# A minibinder on the strands of holo-[acyl-carrier-protein] synthase

The surface this binder covers is built mostly from β-strands, with hydrophobic side chains in the middle and charged ones around the edge. It belongs to holo-[acyl-carrier-protein] synthase from Clostridia, shown here as a sequence that may be one domain of the protein. All structures and binding outcomes below are computed predictions, with nothing measured in an assay.

Target sequence: MLIGADILDLERIKIIERKKSILCRLFTPLELESTVKLNYREKIITLGSMLAAKEAVAKALGTGFTDTIGTQDIQIIINENGERKIEFLNTAKSFADELGVTEAHLTIDTENKLVVALVALERGFFI

Starting binder, 74 residues: MKTIKIKVKSLSMAYQLLKALLDAAEEEENKRPGAGGLSFKIEIIIGDRVVYKTEVKSLADLKEFLSKIAEELQ

Predicted structure:
């Protein structure tokens, strides 16, 4: 089991949201598209939730964000019932497969102005 | 106040998740000292049973809970 956590101040997201170039660097097109119909408050919470989750995943992988694995390589998908899932893309997928990751668990919660993300990555042949 | 549910197979795993959470909380406090305020509940679930729970309103609360879990691991 590989473990990571992150806590993120939503005020940081308000600053980031104003700058399209930064948004496009931090989030995938699919992630940004998922926020189009949201009001401002919902958009800030959603972007913060996705970024906190990406940070927690990078910590769980043991790498953080590097030249090899960046924020575009970890995608957070929100399905029809509001459930959030981790998708490993590109180099992050190859690295997760090499580590033997078989399943990823994500818990995200918001309280006041903070987002908390907890990530646990199960491994098939490891403890 | 929202509840963070930590469902794990062992208390040792709960400790590792709580340690990661504490490290993240300390990191955020260092960026924004005094910005406010952890405010959540934690439930540790092993099997289908809540074995420990607490409210966290500060770093001190989280540290105290982590210490309690560490004591139980001895």
């Amino acid at each position: 089991m590989l473990i990571g956590a992150d806590i993120l101040d939503l005020e940081r997201i308000k600053i980031i949201e104003r700058k399209k170039s930064i948004l496009c660097r931090l989030f995938t097109p699919l992630e940004l598209e998922s926020t189009v119909k949201l009001n401002y408050r919902e958009k800030i919470i959603t972007l913060g939730s996705m970024l906190a989750a990406k940070e927690a995943v990078a910590k769980a992988l043991g790498t953080g964000f590097t030249d090899t694995i960046g924020t575009q390589d970890i995608q957070i998908i929100i399905n029809e019932n509001g459930e959030r899932k981790i998708e490993f893309l590109n180099t992050a997928k190859s690295f997760a497969d090499e580590l033997g990751v078989t399943e990823a668990h994500l818990t995200i919660d918001t309280e006041n102005k903070l987002v908390v993300a907890l990530v646990a990555l199960e491994r098939g042949f490891f403890i | 106040m929202k509840t963070i549910k930590i469902k794990v197979k062992s208390l040792s795993m709960a400790y590792q998740l709580l340690k990661a959470l504490l490290d993240a909380a300390e990191e955020e406090e260092n960026k924004r000292p005094g910005a406010g305020g952890l405010s959540f509940k934690i439930e540790i679930i092993i099997g289908d049973r809540v074995v420990y729970k607490t409210e966290v309103k500060s770093l001190a609360d989280l540290k105290e809970f982590l210490s309690k879990i560490a004591e139980e691991l001895q």

Every substitution is made in the binder. Each variant is built on the incumbent, the best design so far, and compared with it.

## The first strand, the first helix and the loop beyond

Do Ala25 to Gly and Ser39 to Ala improve, impair or maintain binding? They likely maintain it, and the incumbent stays. Before and after, position 25 only grazes target Ile7 and position 39 only grazes target Glu111. Binder Glu28 loses its packing on target Ile7, at no apparent cost.

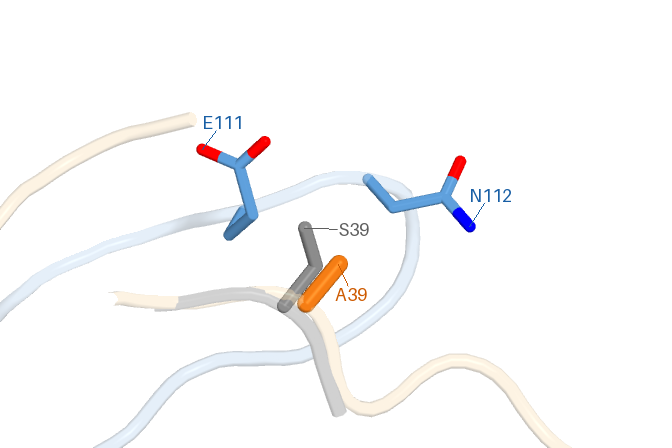
Ser39 to Ala near target Glu111 and Asn112, with the old side chain gray, the new one orange and target residues blue. Here and below, any dashes link polar atoms that lie close in one sampled model; only those that persist from model to model count as bonds in the text.

Does pairing Ile4 to Phe with Glu28 to Lys tend to improve or spoil binding? The prediction is that it improves it, and this variant becomes the incumbent. On the first strand, Phe4 keeps isoleucine's contacts with target Val116 and Leu118 and extends to Thr107 and Asp109. On the first helix, Glu28 had a hydrogen bond to the backbone of target Asp9 but sat near its negative side chain. Lys28 gives up both the bond and the repulsion, and packs on target Ile7 and Leu114. Wider coverage and a better charge match are both plausible causes.

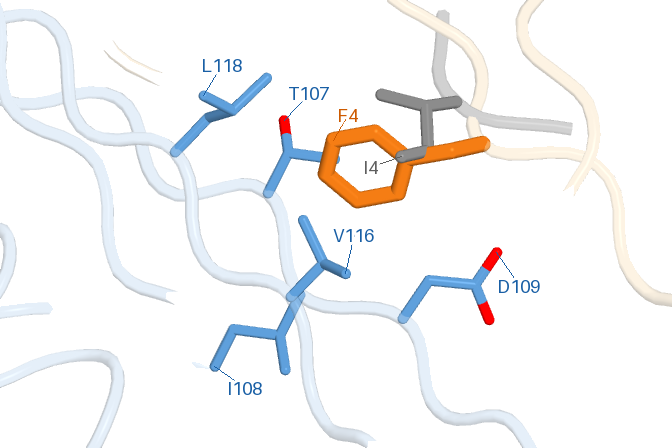
Ile4 to Phe among target Thr107, Asp109, Val116 and Leu118.

Would Gly37 to Asn and Leu59 to Ile help or hurt the interaction? They are predicted to help, and both are carried forward. Their own contacts don't explain it: loop position 37 still just brushes target Leu114, and position 59, in the second helix, has no steady partner on the target. Elsewhere, binder Lys9 gains a salt bridge to target Glu122, Leu21 packs on target Leu118, and Lys28 hydrogen-bonds to the backbone of target Ile7. Binder Lys2 lets go of target Glu111, and Arg32 of target Asp9. The effect may be indirect, through how the binder sits.

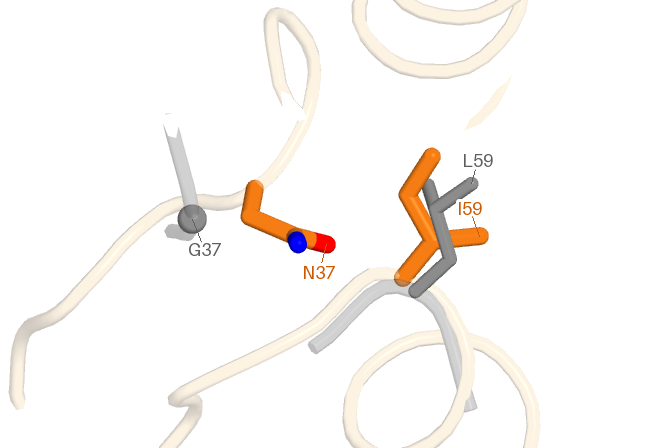
Gly37 to Asn and Leu59 to Ile, with the old binder laid onto the new pose and no target residue near enough to draw.

## The helix face over target Ile7

How do Lys28 to Phe and Leu38 to Tyr alter the interaction? The modelled interaction is greatly diminished, so both are dropped. Phe28 spreads over target Ile7, Asp9 and Leu114, but its ring cannot make lysine's hydrogen bond to the Ile7 backbone. In the loop, Leu38 packed on target Ile7, whereas Tyr38 lies against Leu114. Binder Ala24 also loses Ile7, and the Lys9 salt bridge goes, although the one from Arg32 returns. A looser hold around target Ile7 may be the cost.

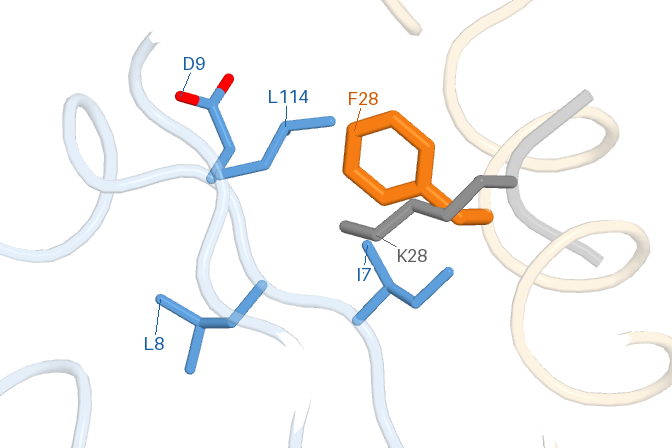
Lys28 to Phe beside target Ile7, Leu8, Asp9 and Leu114.

Suppose Lys2 to Arg and Ala24 to Ile are introduced: is binding predicted to drop? Yes, steeply, and the incumbent holds. Arg2 trades lysine's packing and salt bridge with target Asp109 for a backbone hydrogen bond to Glu111. Ala24 already lies against target Ala5, Asp6 and Ile7, and the bulkier isoleucine also reaches target Lys59. Binder Glu27 loses its salt bridge to that lysine, and Leu38 leaves target Ile7. Crowding under the helix is a reasonable inference, though Arg2 may contribute.

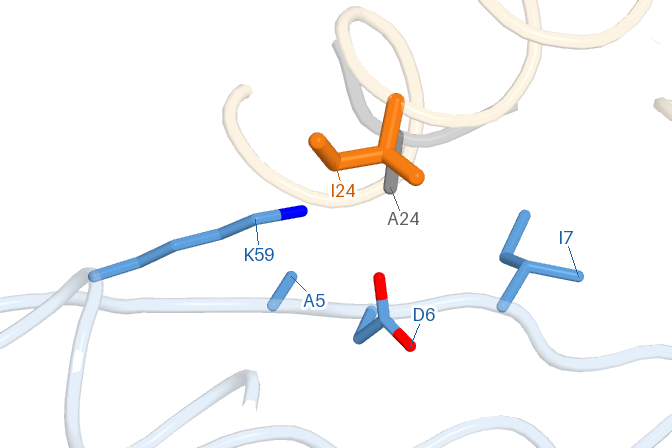
Ala24 to Ile against target Ala5, Asp6, Ile7 and Lys59.

What is your estimate for Leu21 to Arg with Ala35 to Met? They likely impair binding severely, and neither is kept. Leu21 packs on target Ile7 and Leu118, while Ala35 merely skims target Leu114. The variant has no reliable pose from which to read new contacts. Burying a charge between hydrophobic side chains is usually costly, but this pair cannot separate that from the methionine's effect.

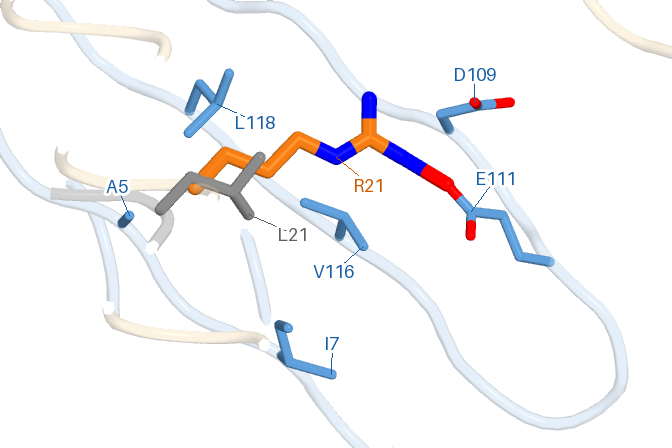
Leu21 to Arg near target Ala5, Ile7, Val116 and Leu118.

## The strand and helix around target Leu118

Can you tell whether Lys7 to Pro tends to improve or spoil binding? It improves predicted binding, giving a new incumbent. Lys7, on the first strand, makes no steady contact with the target, and Pro7 only just meets target Thr107. So little contact hardly accounts for the gain. Proline restricts the backbone and might hold the strand in a useful shape.

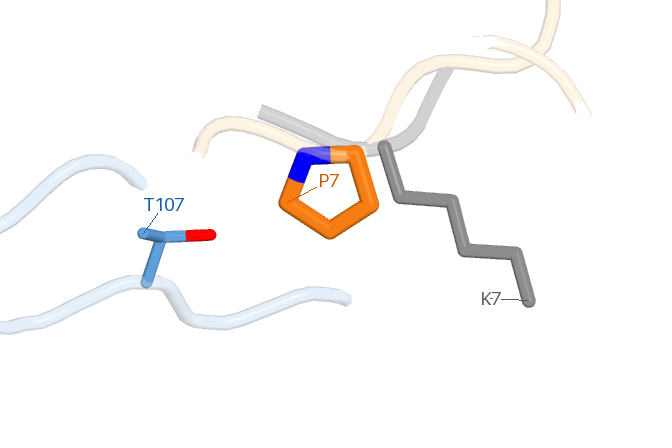
Lys7 to Pro beside target Thr107.

Would Leu17 to Ile help or hurt? It is expected to hurt a great deal, and leucine stays. Ile17 keeps the contact with target Ile3 and adds Leu118, but its neighbours shift. Binder Leu21 moves from target Ile7 to Ala5, Glu27 approaches the like charge of target Asp6, and both the Lys9 salt bridge and the Lys28 hydrogen bond disappear. Isoleucine branches next to the backbone, which may seat the helix differently despite its equal size.

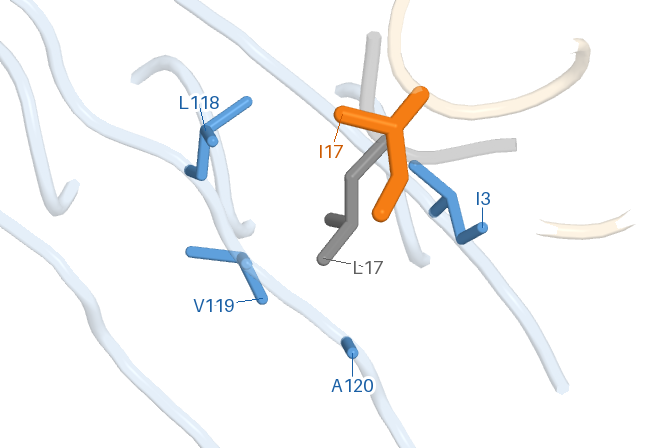
Leu17 to Ile among target Ile3, Leu118, Val119 and Ala120.

How does Leu17 to Lys change the interaction? It is diminished in the prediction, though less than with isoleucine, and the variant is set aside. Lys17 also packs on target Ile3 and Leu118, while binder Leu21 loses Leu118. Binder Glu27 again nears target Asp6, which now forms a salt bridge with Lys28. Both replacements at position 17 disturb Leu21, suggesting that fit with this neighbour matters more than hydrophobicity alone.

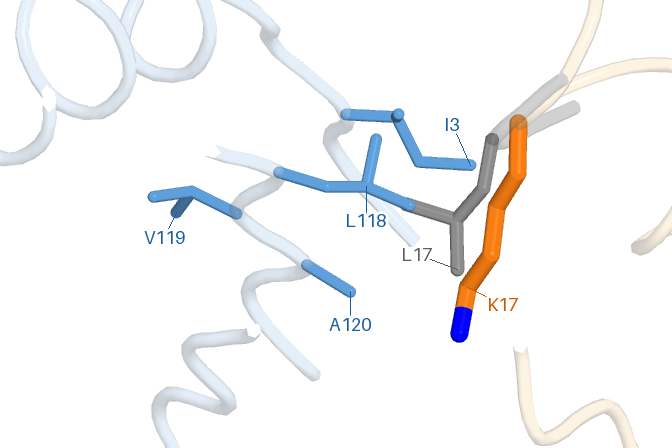
Leu17 to Lys among target Ile3, Leu118, Val119 and Ala120.

If Leu21 to Asn is introduced, is binding predicted to drop? Yes, sharply, so the incumbent remains. Leucine spans target Ile7 and Leu118, and with asparagine the binder finds no dependable pose. This substitution stands alone, so it ties the loss to position 21. As with arginine, a polar group probably suits this hydrophobic spot poorly.

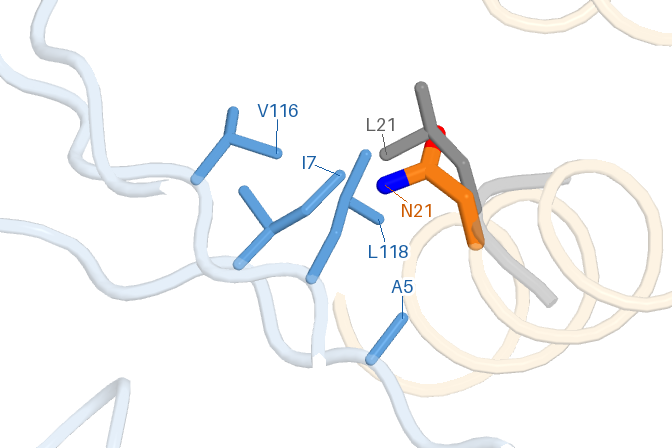
Leu21 to Asn near target Ala5, Ile7, Val116 and Leu118.

## The acidic edges and the patch at target Ile3

Do Lys2 to Gln and Phe40 to Tyr improve, impair or maintain binding? They likely improve it, and this variant takes over as incumbent. Gln2 replaces the salt bridge to target Asp109 with a hydrogen bond, bonds to the backbone of Thr110 and packs on Glu111. On the second strand, Tyr40 gives up phenylalanine's contacts with target Thr110 and Glu111, but still packs on Asp109 and Val116 and adds a hydrogen bond to Asp109. A ring with a hydroxyl seems well matched to a place where hydrophobic surface meets a carboxylate. Binder Ala20 also settles onto target Gly4.

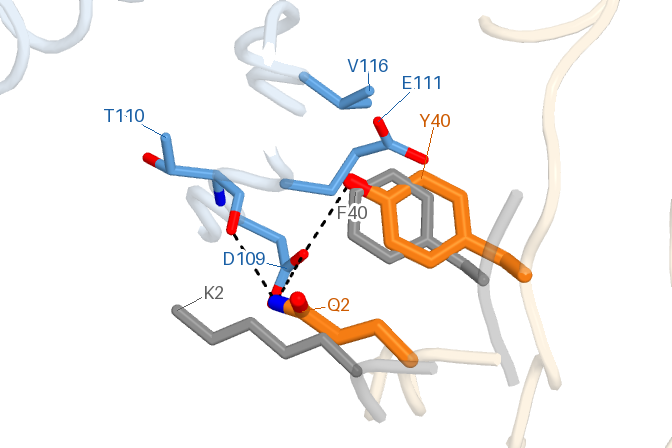
Phe40 to Tyr and Lys2 to Gln by target Asp109, Thr110, Glu111 and Val116.

Does combining Lys28 to Gln with Asn37 to Gly tend to improve or spoil binding? It is predicted to spoil it badly, and both are discarded. Lys28 packed on target Ile7, whereas Gln28 only grazes Ile7 and Asp9. Gly37 loses asparagine's faint touch on target Leu114. Binder Leu38 and Ala20 lose their packing too, and Gln2 its bond to target Thr110. A shorter, uncharged side chain at 28 or a more flexible loop could each loosen the fit.

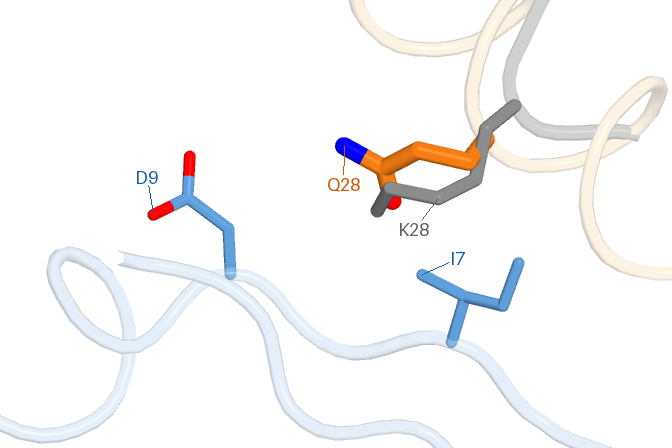
Lys28 to Gln near target Ile7 and Asp9.

Would Gln2 to Lys and Ser39 to Asn help or hurt? Neither, really, by the prediction, so the incumbent stands. Lys2 makes a salt bridge with target Asp109 and keeps the bond to the Thr110 backbone, though not the packing on Glu111. Asn39, like serine and alanine, only brushes target Glu111.

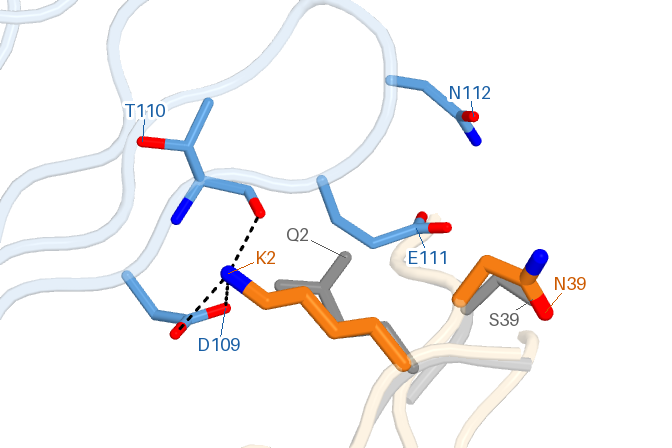
Gln2 to Lys and Ser39 to Asn beside target Asp109, Thr110, Glu111 and Asn112.

What do Gln16 to Met and Glu72 to Ala do to the interaction? They greatly diminish it in the model and are not kept. Met16, in the first helix, packs on target Ile3 just as glutamine does. Position 72, in the second helix, has no steady target contact either way. The contacts leave this loss unexplained.

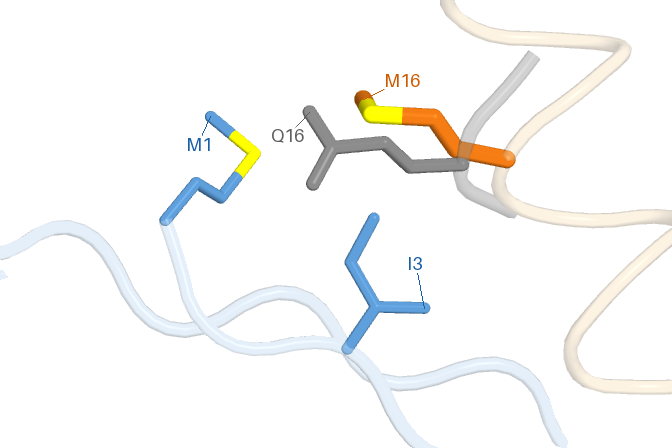
Gln16 to Met beside target Met1 and Ile3.

With Gln2 to Lys and Ser10 to Asn, is binding predicted to drop? No, it is predicted to stay level, and the incumbent is unchanged. Lys2 again engages target Asp109 and the Thr110 backbone, while loop position 10 has no steady contact before or after. Since restoring lysine makes little difference in either pairing, Tyr40 is the likelier source of the earlier gain.

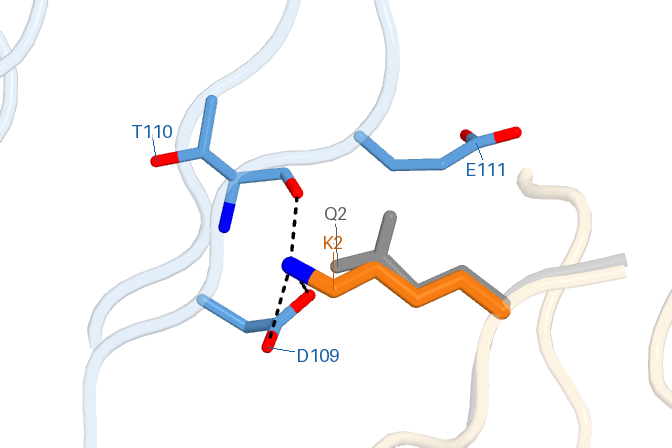
Gln2 to Lys by target Asp109, Thr110 and Glu111.

How would you estimate the effect of Gln16 to Leu with Asn37 to Val? They likely impair binding severely, so both are left behind. Gln16 rests on target Ile3 and Asn37 skims target Leu114, but the variant cannot be placed with confidence. Both substitutions swap a polar amide for a hydrophobic group, and the loss cannot be assigned to either.

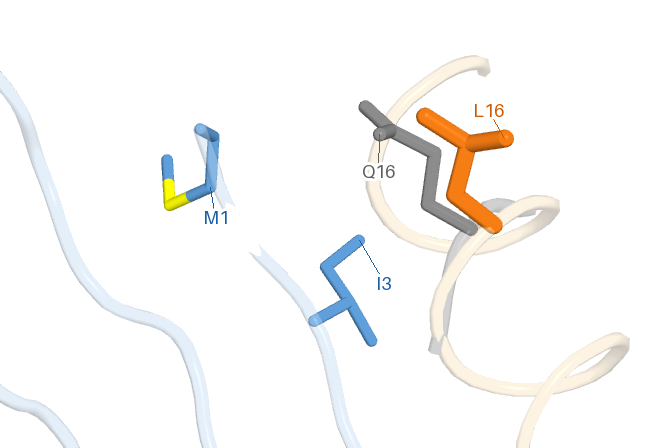
Gln16 to Leu near target Met1 and Ile3.

Do Ile6 to Val and Leu38 to Tyr tend to improve or spoil binding? They spoil predicted binding by a wide margin, and the incumbent stays. The smaller Val6 still packs on target Leu118. Tyr38 once more abandons target Ile7 for Leu114, and nearby Tyr40 loses both its packing and its hydrogen bond with target Asp109. The repeated shift casts suspicion on the large ring at 38, although it is never tested alone.

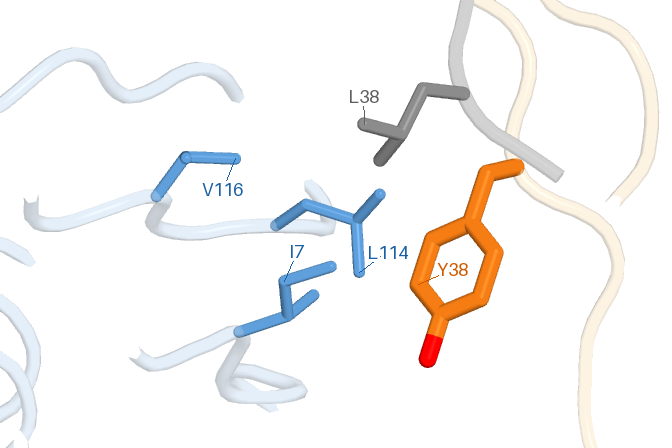
Leu38 to Tyr among target Ile7, Leu114 and Val116.

Would Gln16 to Val and Ala20 to Leu help or hurt? They are expected to hurt heavily, and neither is adopted. Gln16 packs on target Ile3 and Ala20 on target Gly4, while the variant yields no trustworthy pose. Alanine against glycine implies a close approach with little room for leucine. Valine is also a poor helix former, so either could be responsible.

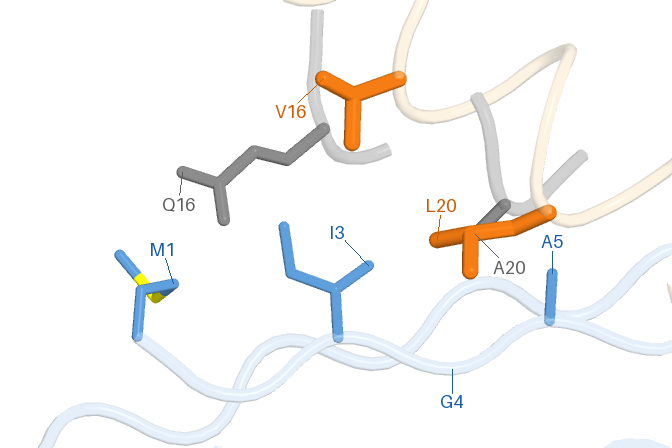
Ala20 to Leu and Gln16 to Val over target Met1, Ile3, Gly4 and Ala5.

## What the target wants

The best design carries Lys2 to Gln, Ile4 to Phe, Lys7 to Pro, Glu28 to Lys, Gly37 to Asn, Phe40 to Tyr and Leu59 to Ile. Its predicted binding is far better than that of the starting binder, and its modelled interface is confident.

Final sequence: MQTFKIPVKSLSMAYQLLKALLDAAEEKENKRPGAGNLSYKIEIIIGDRVVYKTEVKSIADLKEFLSKIAEELQ

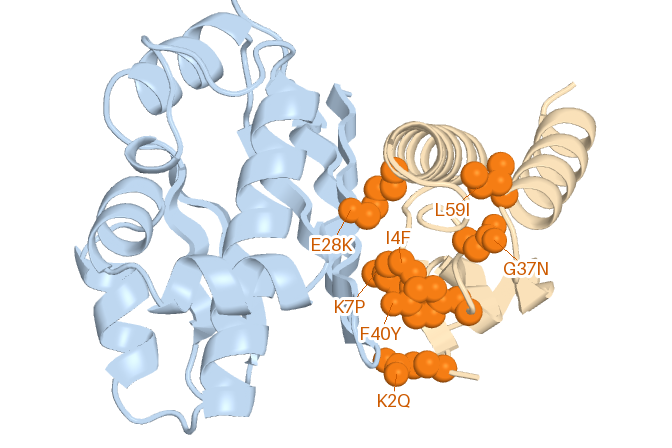
The final complex, with the target pale blue, the binder pale orange and side chains that differ from the start as orange spheres.

The predictions favor a closely fitted hydrophobic centre. The clearest requirements are binder Leu17 on target Ile3 and Leu21 across target Ile7 and Leu118. Binder Phe4 and Ile6 add cover over Leu118, Leu38 over Ile7, and Met13 over target Met1. Paired substitutions suggest keeping small alanines at 20 and 24, where the helix runs close to the target's strand.

At the edges, the predictions favor partners for the target's charges: Tyr40 and either glutamine or lysine at position 2 for target Asp109, Lys9 for target Glu122, and Glu27 for target Lys59. They also favor proline at 7 and, on evidence from pairs, Lys28, Gln16 and Asn37.

They argue against polar residues at 21, isoleucine or lysine at 17 and, less certainly, tyrosine at 38, hydrophobic replacements at 16 and bulk at 20 or 24. On this surface, an added contact can come with weaker predicted binding when the neighbouring residues lose their fit.